# Nanobody mutations against a VRR-NUC domain-containing protein

The target is a VRR-NUC domain-containing protein from unclassified Caudoviricetes.

Target sequence: MNYPSESVIQKQSIQALKTMGYTVYRSNSGNGGNYHIQALPKGFSDCFGYDKSGRYFEIEFKDHRGKPRDVQIENHERLTKDHIIHGLARSPEEAIKIVTHGLIGFGF

Starting nanobody, numbered sequentially along the chain: DVQLVESGGGLVQPGGSLRLSCAASESISGNYVHAWYRQGPGEQRELVAVIIPGGITIYADSVKGRFTISRDNAKNMVYLLMSNLRPEDTAVYYCNRIFGKPWGQGTQVTVSS

The predicted pose of the binder on its target:
Amino acid sequence: MNYPSESVIQKQSIQALKTMGYTVYRSNSGNGGNYHIQALPKGFSDCFGYDKSGRYFEIEFKDHRGKPRDVQIENHERLTKDHIIHGLARSPEEAIKIVTHGLIGFGF
Amino acid sequence: DVQLVESGGGLVQPGGSLRLSCAASESISGNYVHAWYRQGPGEQRELVAVIIPGGITIYADSVKGRFTISRDNAKNMVYLLMSNLRPEDTAVYYCNRIFGKPWGQGTQVTVSS
């Protein structure tokens, strides 16, 4: 079986969310279109954005074998305590589910 | 919907500073994204600055390095500290939750030499 890379999963997931009408920024881009994003803390997720009600979300991407690093687990614990929509997605389907269902801590 | 009341605008010289305040009628606690917008004469309302839960901020390129958005959840306040103001910053400034309605009346900022 040919498993997609993390970067493919990330690209496809972000495109799918944007097509569905969500606002999504890549964390490593340094900007969000016409906007400047401040420097992000260690362990910050791969992308972030807003759901359709204006609630914030973060998504970490991993391929089928990838494991979150300790700083990413620390970030996840903070987000969970604060009841922030977030998760670890290994497919575009999982990324969509995190956002559309408002999941907290999915995949960690 | 949360009522948001903007204040702190005024007339200021180029290079000057102002702090805008946004008072919310209900809790602005951390799960929602808040923003400042502005609308110049004859222009569409544009997004100026965003504050995300956890304190992450995003700025329009035109105000980067000059404006600072902040929030105080305990006081139900969102702020915009504006420095090194330019005539192009002249606008009515609005505060709102992302996708929020209704809009407040805004607060006028006029930068004139």
């Amino acid at each position: 079986m040919n498993y997609p890379s993390e970067s493919v999963i990330q690209k496809q997931s972000i495109q799918a969310l944007k097509t569905m009408g969500y606002t999504v920024y890549r964390s490593n881009s340094g900007n969000g279109g016409n906007y400047h994003i401040q420097a992000l803390p260690k362990g910050f997720s791969d992308c972030f954005g807003y759901d359709k009600s204006g609630r914030y979300f973060e998504i970490e991407f991993k391929d089928h074998r990838g494991k979150p690093r300790d700083v990413q687990i620390e970030n996840h614990e903070r987000l969970t305590k604060d009841h922030i929509i977030h998760g670890l997605a290994r497919s575009p389907e999982e990324a969509i589910k995190i956002v559309t269902h408002g999941l907290i801590g999915f995949g960690f | 919907d949360v009522q948001l009341v903007e204040s702190g605008g005024g007339l200021v010289q180029p290079g000057g500073s102002l702090r805008l305040s946004c008072a919310a009628s209900e809790s602005i606690s951390g799960n929602y994204v808040h923003a400042w917008y502005r609308q110049g004469p004859g222009e569409q309302r544009e997004l100026v600055a965003v504050i995300i839960p956890g304190g992450i901020t995003i700025y329009a390129d035109s105000v980067k390095g000059r404006f600072t958005i902040s929030r105080d959840n305990a006081k139900n306040m969102v702020y915009l500290l504006m420095s090194n103001l330019r005539p192009e910053d002249t606008a009515v400034y609005y505060c709102n939750r992302i996708f929020g309605k209704p809009w407040g009346q805004g607060t006028q900022v006029t930068v004139s030499s």

Every structure and outcome here is computed, and none is measured.

## The CDR2 and CDR3 loops

Trial 1 makes I52P in CDR2 of the starting binder, which has no reliably modelled pose and so no assignable contacts. True or false: I52P changes predicted binding very little?

Prediction: False; binding improves. The variant becomes the parent, the best design so far and the basis for the next mutation. P52 rests against target Y56, and its rigid ring may steady the loop there.

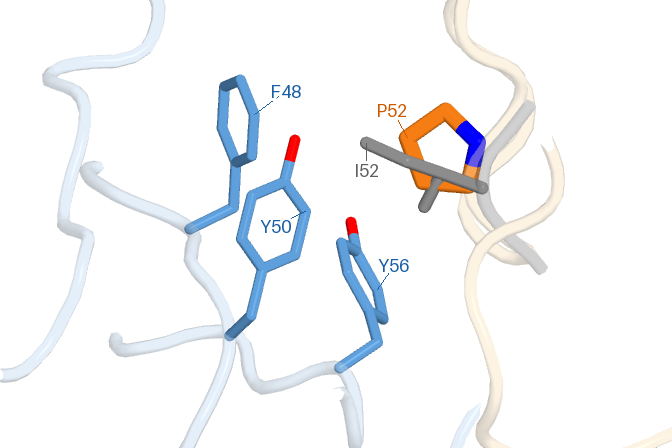
I52P near target F48, Y50 and Y56, with the old side chain gray, the new one orange and target residues blue. The close-ups each come from a single predicted structure, whose polar contacts are dashed; the description keeps to bonds found in a majority of the models.

Trial 2 makes F99P in CDR3, where F99 touches target K52 and G54. Is the modelled binder better, worse or equivalent?

Prediction: Worse, so the parent stays. P99 touches target K52 and S53 instead. Losing the aromatic ring or constraining the backbone may be costly in this parent.

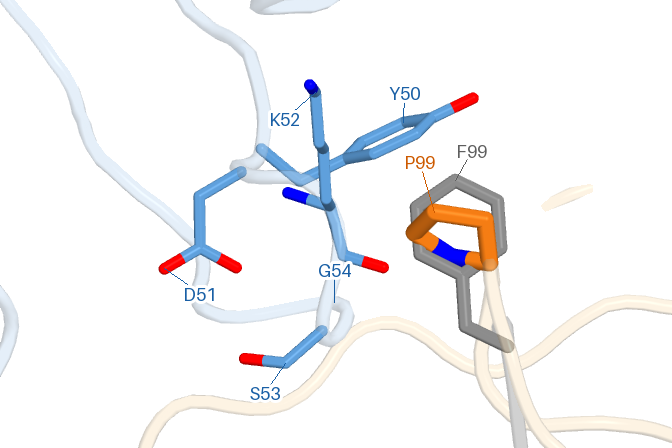
F99P beside target Y50 through G54.

Trial 3 makes I98H in CDR3, replacing a side chain that lies against target Y50. Does predicted binding go up, go down or stay flat?

Prediction: Up, and I98H is carried forward. H98 touches target K52 and S53 and hydrogen-bonds to the K52 backbone. Binder Y32 now meets target S53, while binder V33 gains packing and a backbone hydrogen bond with target G54. CDR1 and CDR3 appear to settle around this target loop together.

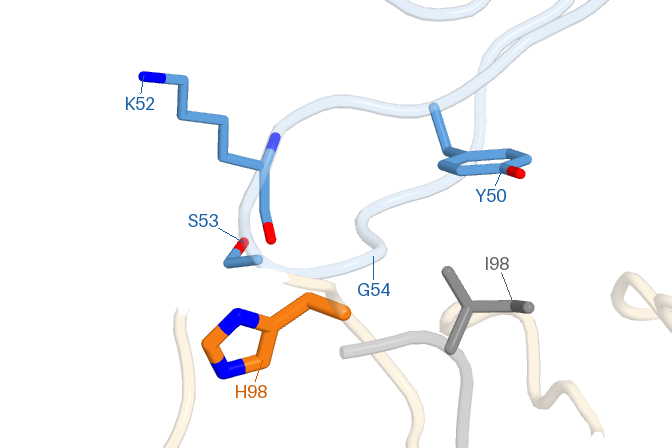
I98H with target Y50, K52, S53 and G54.

## CDR1 beside target H83 and I84

Trial 4 makes N31T. N31 pairs backbones with target Y56, hydrogen-bonds to the backbone of target H83 and touches target I84. What would you expect of the mutation?

Prediction: Expect stronger binding, probably; N31T joins the parent. T31 keeps the Y56 pairing and sits against H83 and I84, without the H83 hydrogen bond. Its methyl-bearing branch may suit this partly nonpolar patch better than an amide.

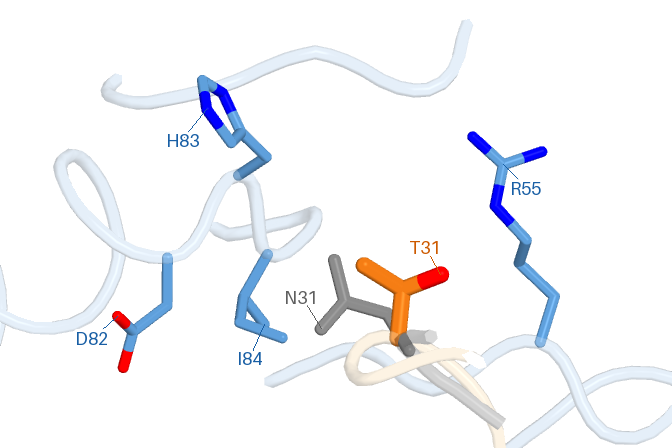
N31T with target R55, D82, H83 and I84.

## Side chains and backbones in CDR2 and CDR3

Trial 5 makes G55R in CDR2, where G55 only grazes target A39. Would the modelled binder hold on more firmly?

Prediction: No, about as firmly as before, and G55 stays. R55 lies near target R78, another positive charge, which suggests little to gain from arginine here.

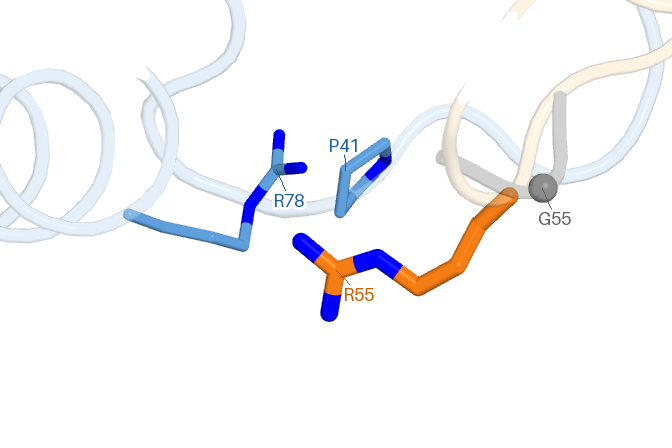
G55R with target P41 and R78.

Trial 6 makes F99P in the current parent, where F99 shares a backbone hydrogen bond with target K52. True or false: predicted binding changes very little?

Prediction: True, and F99 remains. P99 makes no consistent target contact, so the contacts do not explain the tolerance. The contrast with trial 2 suggests that this mutation's cost depends on the surrounding sequence.

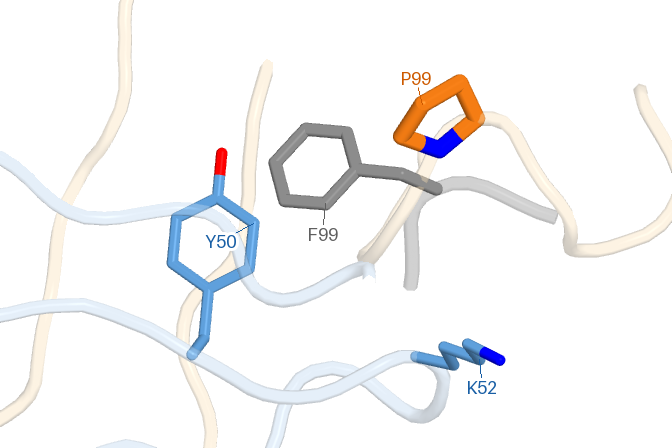
F99P with target Y50 and K52.

Trial 7 makes T57N in CDR2, where T57 pairs backbones with target Q38. Is the modelled binder better, worse or equivalent?

Prediction: Far worse; the parent keeps T57. N57 preserves the pairing and adds a hydrogen bond from its backbone to Q38, but binder T31 loses target I84 and binder I56 loses target F48. Threonine favors extended strands and may hold this segment in a shape that supports packing elsewhere.

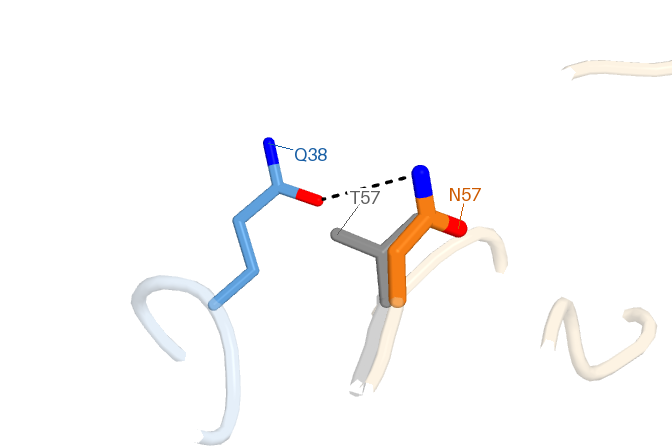
T57N beside target Q38.

## Around the target's K52 to G54 loop

Trial 8 makes H98G in CDR3, where H98 now leans on target S53. Is predicted binding up, down or flat?

Prediction: Up, and G98 enters the parent. It only brushes target K52, S53 and G54, but binder F99 gains contact with target D51, and binder G100 pairs backbones with target K52. Glycine's small size and flexibility probably let its neighbors fit more closely.

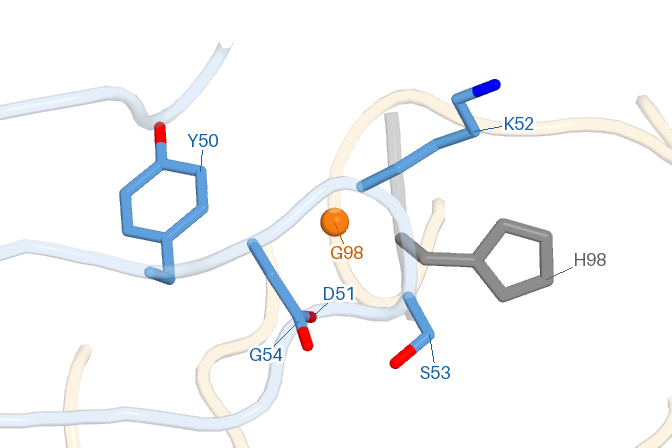
H98G beside target Y50 through G54.

Trial 9 makes Y32G in CDR1, where Y32 lies across target S53, G54 and R55. What would you expect?

Prediction: Expect much weaker binding, most likely; Y32 is retained. The variant cannot be placed reliably on the target. The ring probably provides a broad packing surface that glycine cannot replace.

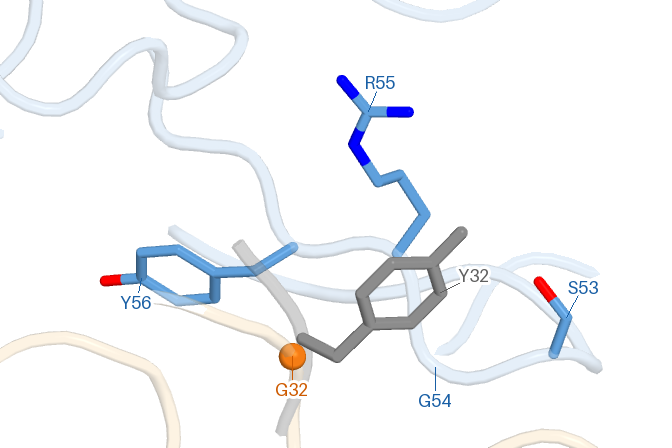
Y32G laid onto the parent's pose, with target S53, G54, R55 and Y56.

Trial 10 makes R97L in CDR3, where R97 hydrogen-bonds to the backbone of target S53. Would the modelled binder grip more firmly?

Prediction: No, less firmly, so R97 stays. L97 has no lasting target contact. Binder V50 and F99 both lose target Y50, and F99 also loses target D51. Leucine's side chain cannot donate the hydrogen bond, which may help position this whole patch.

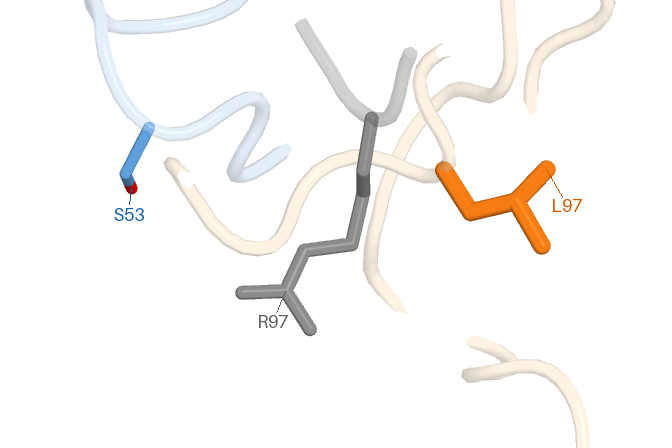
R97L beside target S53.

Trial 11 makes G98Q in CDR3, where G98 skims target K52, S53 and G54. True or false: predicted binding hardly changes?

Prediction: False; binding deteriorates, and G98 stays. Q98 meets target S53, but the F99 and G100 contacts gained in trial 8 disappear, as does binder V50's contact with target Y50. This supports the inference that bulk here hinders the neighbors.

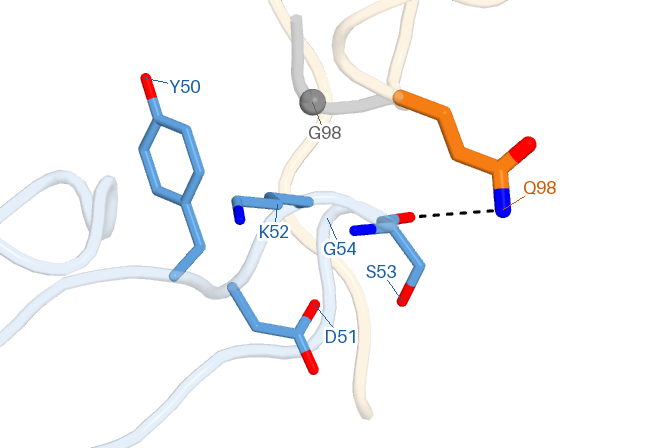
G98Q beside target Y50 through G54.

## Around target I84

Trial 12 makes P53I in CDR2, where P53 nestles against target Y56 and I84. Is the modelled binder better, worse or equivalent?

Prediction: Far worse, and P53 is kept. No dependable pose emerges. Both residues are nonpolar, so proline's compact shape or backbone constraint is probably what matters.

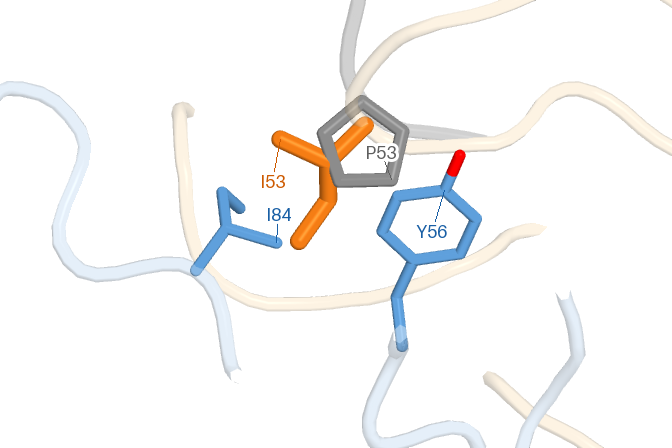
P53I laid onto the parent's pose, with target Y56 and I84.

Trial 13 makes G30N in CDR1, where G30 lightly touches target D82 and I84. Is predicted binding up, down or flat?

Prediction: Flat, leaving the parent unchanged. N30 merely grazes I84, suggesting that this position is peripheral.

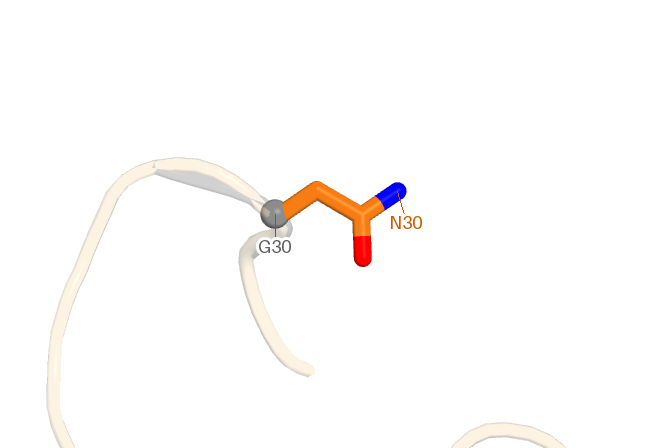
G30N, with no target residue near enough to be drawn.

## Backbone pairing with target H36 and K52

Trial 14 makes Y59H in CDR2. Y59 pairs backbones with target H36 and rests on target Q38. What would you expect?

Prediction: Expect roughly unchanged binding; Y59 stays. H59 keeps the pairing but loses the Q38 packing, while binder T57 gains a hydrogen bond to Q38. These changes may offset each other, or the backbone may matter most.

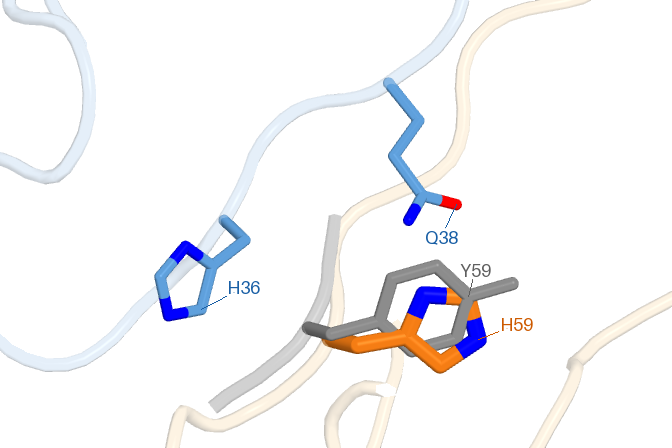
Y59H with target H36 and Q38.

Trial 15 makes G100R in CDR3, where G100 pairs backbones with target K52. Would the modelled binder hold on more firmly?

Prediction: No, about as firmly, and G100 remains. R100 keeps the pairing and reaches target S53, but binder T31 loses target H83 and binder V33 loses its packing against target G54. Gain and losses plausibly cancel.

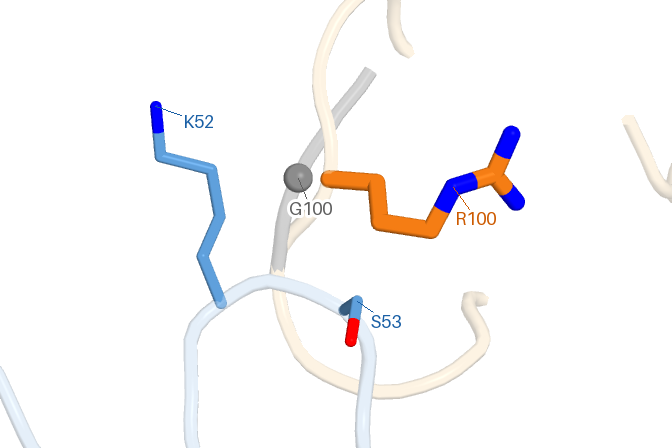
G100R with target K52 and S53.

## CDR1 across target S53 to R55

Trial 16 makes Y32F, where Y32 covers target S53, G54 and R55. True or false: predicted binding changes very little?

Prediction: True, and the parent keeps Y32. F32 covers the same residues. Together with Y32G, this suggests that the ring matters and the hydroxyl is dispensable.

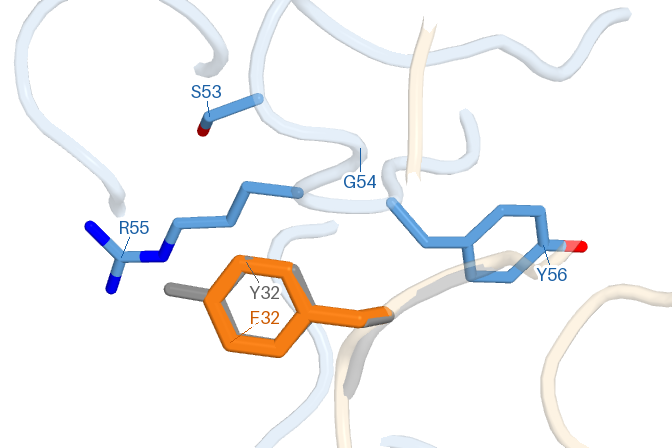
Y32F with target S53, G54, R55 and Y56.

## What this target wants from a binder

The best design comes from trial 8 and differs from the start by N31T, I52P and I98G. It is predicted to bind far better than the start, through a confidently modelled interface.

Final sequence: DVQLVESGGGLVQPGGSLRLSCAASESISGTYVHAWYRQGPGEQRELVAVIPPGGITIYADSVKGRFTISRDNAKNMVYLLMSNLRPEDTAVYYCNRGFGKPWGQGTQVTVSS

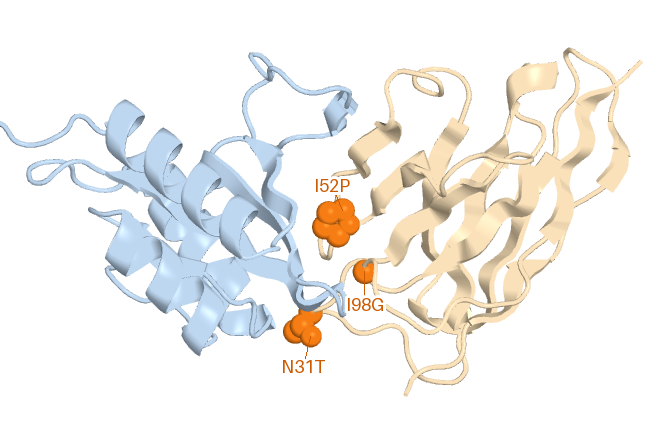
The final complex, with the target pale blue, the binder pale orange and the side chains that differ from the start as orange spheres.

In CDR1, the predictions favor threonine at 31 against target H83 and I84, and an aromatic ring at 32 across target S53 to R55. In CDR2, they favor prolines at 52 and 53 against target Y56, and threonine at 57 along target Q38. Binder I56 and I58, never varied, supply nonpolar contacts around target F48. In CDR3, the predictions favor hydrogen-bonding arginine at 97 and glycine at 98, which seems to let F99 and G100 close in on target D51 and K52.

The mutations tried at binder positions 30, 55, 59 and 100 make little predicted difference, and proline at 99 is neutral at best. The predictions argue against stripping the ring from 32, or placing isoleucine at 53, asparagine at 57, leucine at 97 or a bulky side chain at 98.